The target was a lipocalin-like domain-containing protein from Bacteroidia.

Target sequence: MNISGNWTYNEDFEYGNSVGEVELIQTGDEVSGIFSFTEEVKNNYSIQVTEKVKGTLADGKLLLESVEVKALQNGREISYLPNTFETHRITETQIIGSTYDSEDVCGVFVLERKV

Starting minibinder: DLAGKLTEARREFPSRLGAAIEAQVAEAKAAGEDPDVFTKPEFKEVLLRAGHVLFLEIVASAIGRKPDPNNPDLADVEGLREYVRRNQ

All the structures and outcomes here were predicted by computation, and none was measured in the laboratory.

## Variant 1

Leu48Ala/His52Met/Glu78Arg was disfavored by the calculation, so the starting design remained the running best. The binder's Leu48 had lain against target Glu11, Asp12 and Val110, whereas alanine reached only Asp12. Methionine made contact nearby but lost histidine's hydrogen bonds to target Asp12, Phe13 and Glu14. Either loss may have mattered.

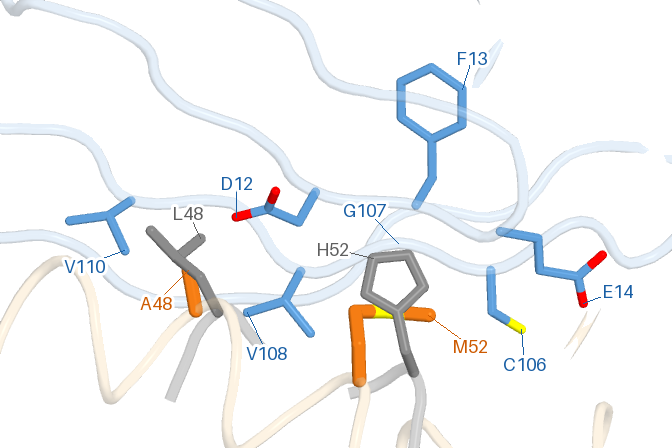
His52Met and Leu48Ala, with old side chains gray, new ones orange, and target residues including Asp12, Phe13 and Val110 blue. Dashes in these pictures mark polar contacts in a single prediction; the text follows the consensus of the predictions, so the two can differ.

## Variant 2

With Leu48Val/Val77Arg/Glu78Leu, predicted affinity fell sharply, and the binder could not be placed reliably. Valine may have been too short to reproduce leucine's contacts, while the other substitutions altered third-helix residues that had met target Glu14 and Tyr15.

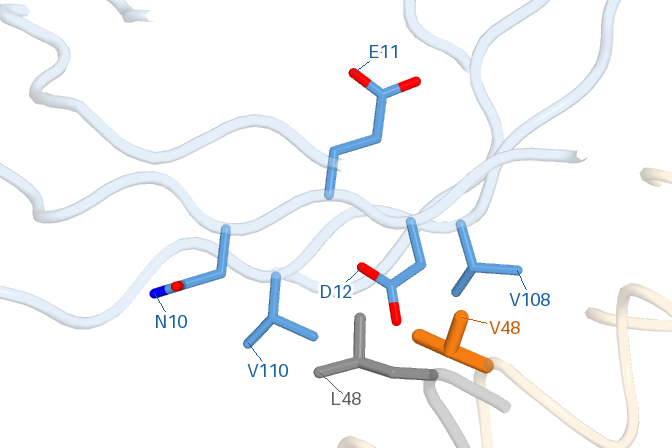
Leu48Val beside target Glu11, Asp12 and Val110.

## Variant 3

Ser15Arg/Thr39Lys/Asp76Ser raised predicted affinity and became the running best. The new side chains explained little: Arg15 made no lasting contact, Lys39 grazed target Gln94, and Ser76 brushed target Tyr15, Val41 and Asn44. The benefit may have been indirect, since binder Gly51 and His52 gained backbone hydrogen bonds to target Asp12.

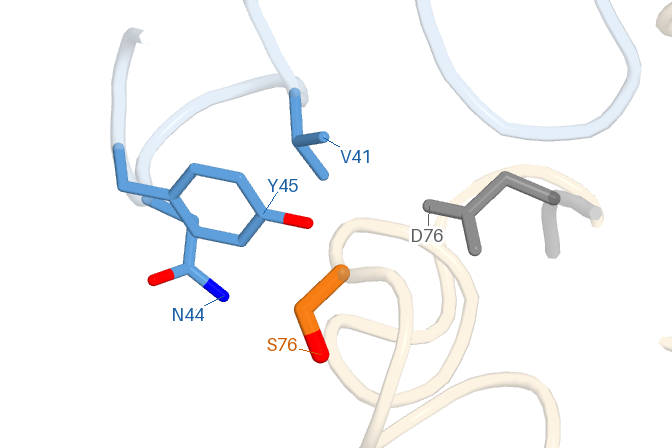
Asp76Ser near target Val41, Asn44 and Tyr45, with the old binder laid onto the new pose.

## Variant 4

Pro14Tyr/Asp36Trp/Gly51Val was strongly disfavored, leaving no dependable binding position. Tryptophan could not preserve aspartate's salt bridge to target Arg89. The other substitutions added bulk where the binder's backbone had hydrogen-bonded to target His88 and Asp12, possibly crowding those close approaches.

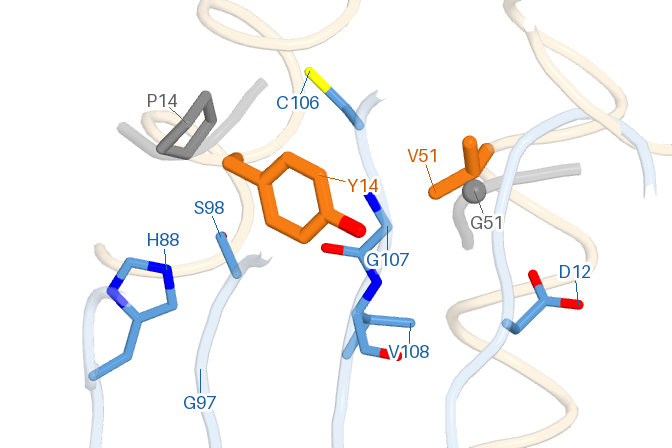
Pro14Tyr and Gly51Val, laid onto the earlier pose, near target Asp12, His88 and Ser98.

## Variant 5

Asp36Ser/His52Met/Phe55Pro brought a large fall in predicted affinity and an uncertain placement. It removed the charge that had paired with target Arg89 and the histidine that had bonded to target Glu14's backbone. Proline, lacking a backbone hydrogen-bond donor, may also have disturbed the binder's second helix.

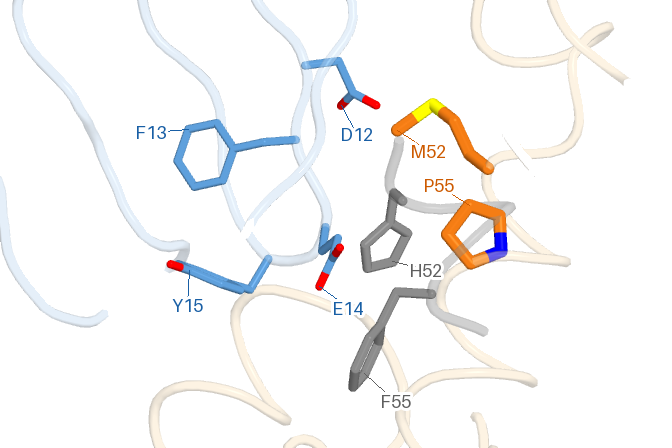
His52Met and Phe55Pro, laid onto the earlier pose, beside target Asp12 through Tyr15.

## Variant 6

For Pro35Leu/Phe38His/Leu80Glu, predicted affinity dropped steeply, and no clear binding mode emerged. Binder Phe38 had rested on target Ile96, and binder Leu80 on target Tyr15, so more polar replacements plausibly suited those surfaces less well. Losing proline may also have loosened the binder's loop.

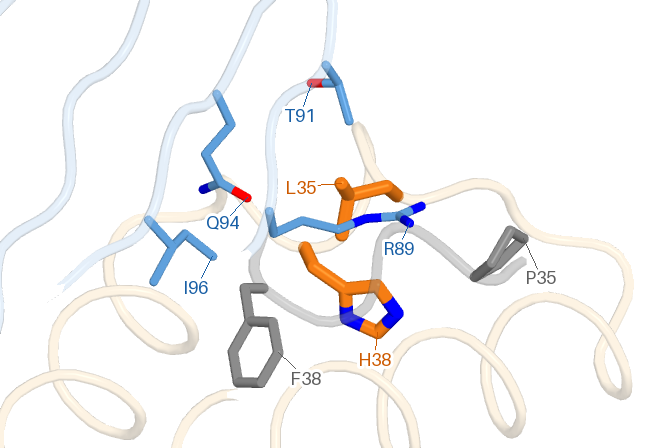
Phe38His and Pro35Leu near target Arg89, Gln94 and Ile96.

## Variant 7

Pro14Ile/Lys44Gln/Arg49Ala was heavily disfavored by the calculation. Proline had contacted target His88, Ser98 and Tyr100, lysine had formed a salt bridge with target Glu112, and arginine had skimmed target Asp12. Removing positive charges near these acids may have hurt, but no substitution was isolated, and the new contacts were too uncertain to interpret.

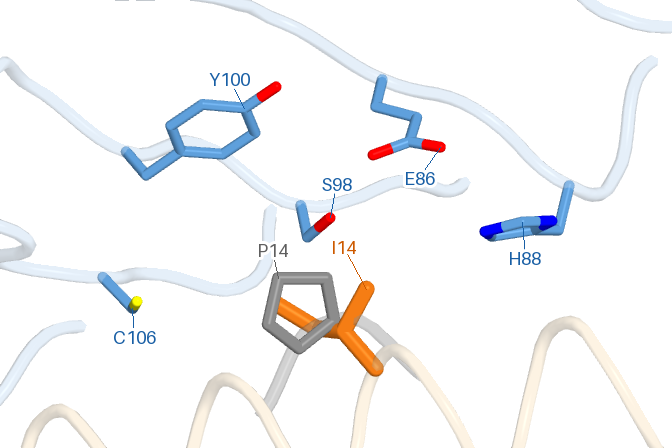
Pro14Ile among target Glu86, His88, Ser98 and Tyr100.

## Variant 8

After Pro35Ala/Ala75Val/Arg81Pro, predicted affinity was far lower. Alanine kept proline's backbone hydrogen bond to target Arg89, but the binder shifted, and its Gly51 and His52 lost their backbone bonds to target Asp12. Position 81 made no sustained contact, so any harm from that proline probably came through the third helix's shape.

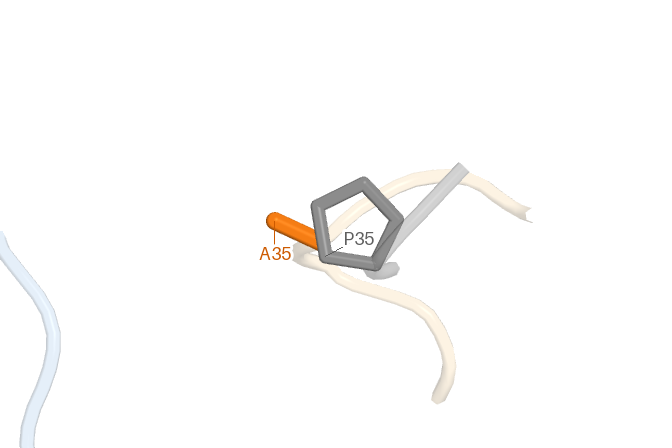
Pro35Ala, with the old binder laid onto the new pose and no target residue close enough to draw.

## Variant 9

Arg10Asn/Leu48Lys/Val77Gln was strongly disfavored and gave no trustworthy arrangement. Binder Arg10 had stretched along target Asp104, Val105 and Cys106 and paired with target Glu14, a role poorly suited to short, neutral asparagine. Lysine also put a charge where leucine had covered the target's hydrophobic Val110.

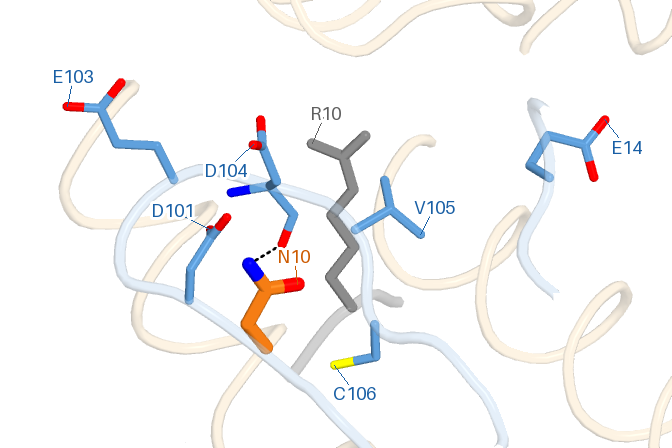
Arg10Asn near target Glu14, Asp104 and Cys106.

## Variant 10

Arg10Pro/Leu47Met/Leu80Val sent predicted affinity sharply down, with the binder's position unresolved. Proline removed the same salt bridge and may have distorted the first helix. The other substitutions reshaped hydrophobic side chains that had met target Ile96, Val108 and Tyr15.

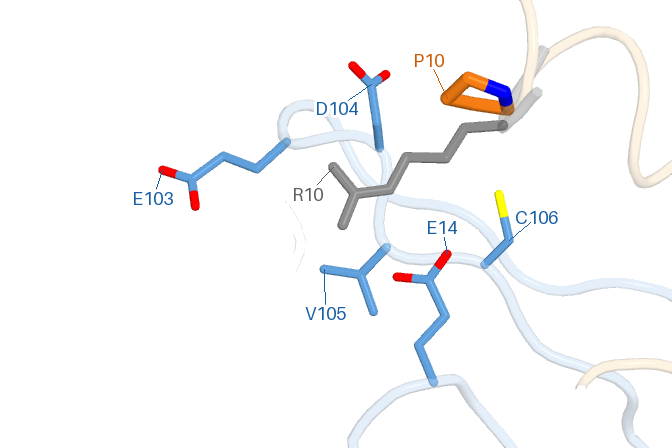
Arg10Pro beside target Glu14, Asp104 and Val105.

## Variant 11

Phe13His/Lys44Ile/Arg49Pro was disfavored by a wide margin, and its docking was unreliable. Each substitution offered a possible cause: a more polar ring against target Cys106 and Gly107, no charge to pair with target Glu112, and a proline within the second helix.

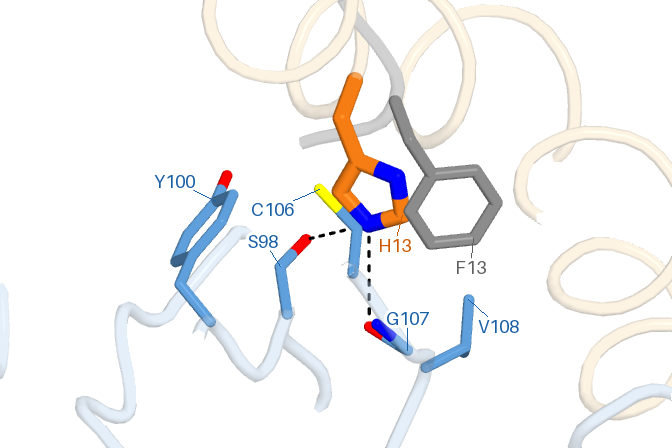
Phe13His near target Cys106, Gly107 and Val108.

## Variant 12

With Lys39Thr/Leu48Ala/His52Met, predicted affinity fell a long way, and no convincing complex formed in the model. Restoring threonine changed a residue that had only grazed target Gln94. The other substitutions repeated a pair from the first variant, adding to the suspicion that binder Leu48, His52 or both were important.

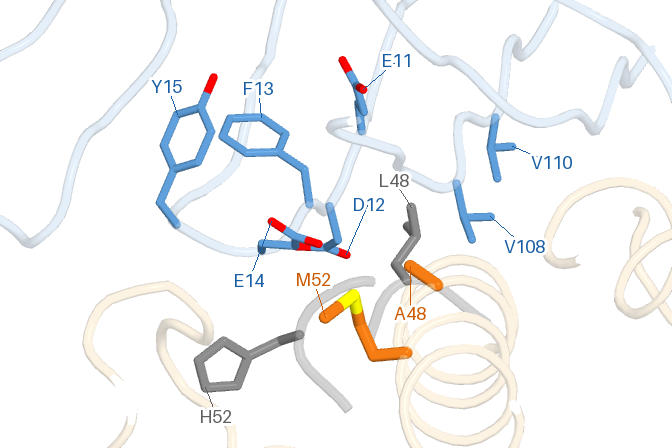
Leu48Ala and His52Met beside target Asp12, Glu14 and Val110.

## Variant 13

Gly18Asn/Val25Gln/His52Arg was strongly disfavored by the calculation. Asparagine settled against target His88, and arginine gained a salt bridge to target Glu11. However, glutamine lost valine's contact with target Arg89, the binder shifted, and its Arg10 lost the bridge to target Glu14. The new contacts apparently did not repay the losses.

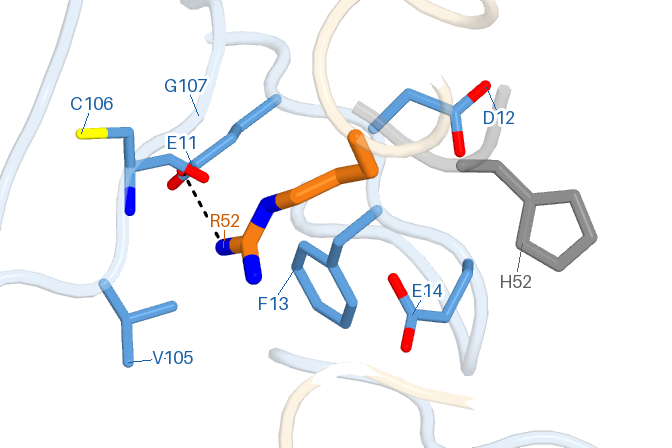
His52Arg among target Glu11, Phe13, Glu14 and Cys106.

## Variant 14

Pro14Thr/Arg49Lys/Gly51Lys lowered predicted affinity greatly and left the binding geometry in doubt. Position 49 kept its positive charge, but a long side chain replaced the glycine whose backbone had bonded to target Asp12. Crowding there was one possible cause, as was a more polar residue against target Tyr100.

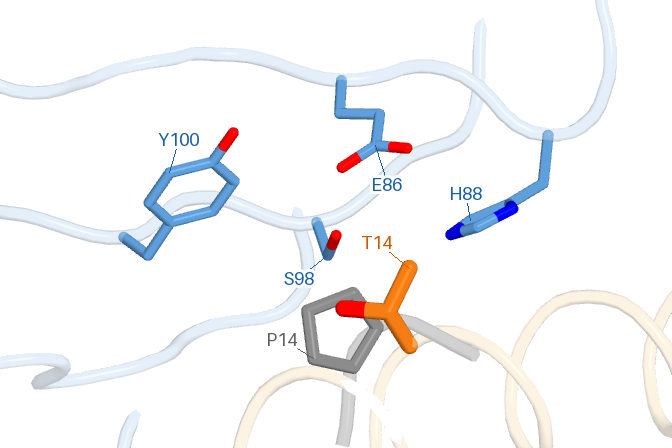
Pro14Thr near target His88, Ser98 and Tyr100.

## Variant 15

Leu17Met/Pro35Val/Leu48Arg was heavily disfavored, with no settled orientation on the target. Binder Leu17 had nestled against target His88, Ser98 and Val108, where flexible methionine may have fitted less well. Arginine, like lysine before it, brought charge to the position covering target Val110.

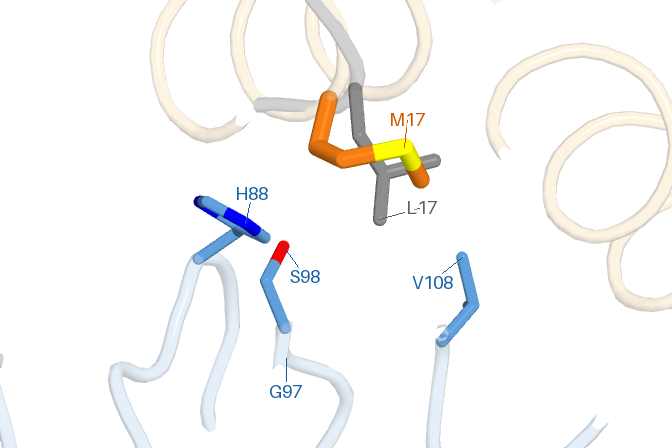
Leu17Met beside target His88, Ser98 and Val108.

## Variant 16

With Pro14Ile/Gln24Val/Val53Lys, predicted affinity rose sharply, giving a new running best. Isoleucine gave up proline's backbone hydrogen bond to target His88 and lay against target Glu86, His88 and Tyr100. The binder shifted: its Thr7 gained a hydrogen bond to target Asp104, its Arg10 reached target Tyr100, and its Phe13 met target Val108.

Neither position 24 nor 53 contacted the target consistently, which made isoleucine's hydrophobic fit against the rings a tempting explanation. Yet Pro14Ile had also appeared in the disfavored seventh variant, so the accompanying substitutions mattered in at least one case.

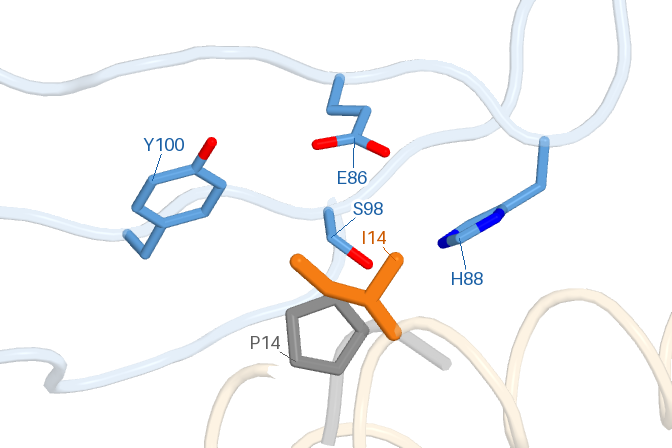
Pro14Ile beside target Glu86, His88 and Tyr100.

## Variant 17

Leu6Arg/Lys39Ser/Leu47Met fell far below the new running best in predicted affinity. Arginine added a salt bridge to target Glu14, but serine lost the hydrogen bond that lysine now made to target Thr93. Methionine lost contact with target Val108, as did binder Phe13, and binder Asp36 lost its bridge to target Arg89. These losses plausibly outweighed the gains.

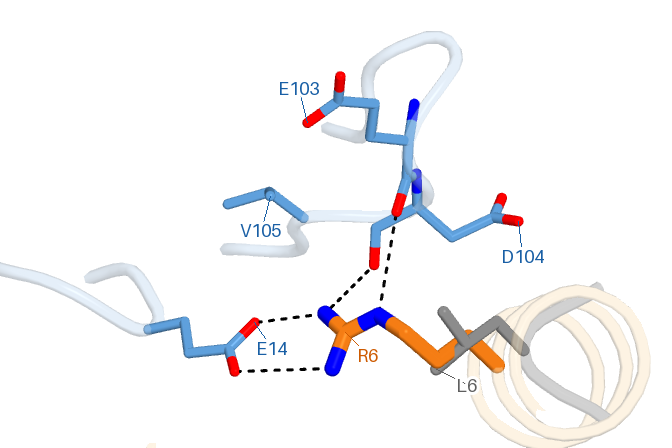
Leu6Arg near target Glu14, Glu103 and Asp104.

## Variant 18

Arg10Met/Ile14His/His52Ile was strongly disfavored. Methionine kept arginine's neighbors without its salt bridge to target Asp104. The new histidine hydrogen-bonded to target Ser98 but left target Glu86 and His88, while isoleucine at position 52 lost the bond to target Cys106's backbone. Preserving some surface contact seemed insufficient without those polar pairings.

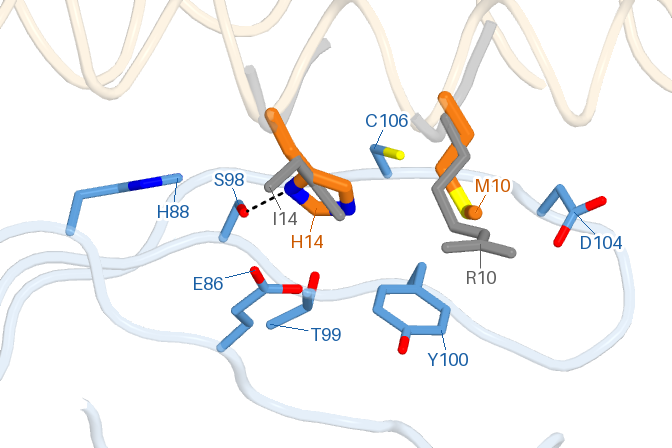
Ile14His and Arg10Met among target His88, Ser98, Tyr100 and Asp104.

## What the predictions favored

The best design overall was variant 16, which carried Ser15Arg/Thr39Lys/Asp76Ser together with Pro14Ile/Gln24Val/Val53Lys. Its interface was confidently modelled, and its predicted affinity was far above that of the starting design.

Final sequence: DLAGKLTEARREFIRRLGAAIEAVVAEAKAAGEDPDVFKKPEFKEVLLRAGHKLFLEIVASAIGRKPDPNNPDLASVEGLREYVRRNQ

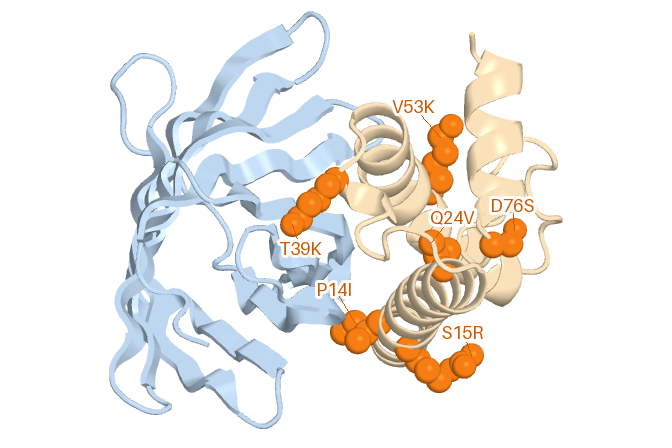
The final complex, with the target pale blue, the binder pale orange, and side chains that differ from the start as orange spheres.

Because substitutions always came in groups, preferences at single positions remained inferences. The predictions favored hydrophobic coverage of the target's strands: binder Phe13, Leu17, Phe38, Leu47 and Leu48 over target Ile96, Val108 and Val110, and binder Ile14, Ile21 and Val25 along target Tyr100, His88 and Arg89.

Around that patch, they favored complementary charges, with binder Arg10, Lys44 and Arg49 facing target Asp104, Glu112 and Asp12, respectively, and binder Asp36 facing target Arg89. Binder Thr7, Lys39 and His52 supplied hydrogen bonds.

Every variant that replaced binder Arg10, Leu48 or His52 was disfavored. So were those that enlarged binder Gly51, removed the charge at position 36 or 44, or introduced proline into a helix, making these the changes to avoid.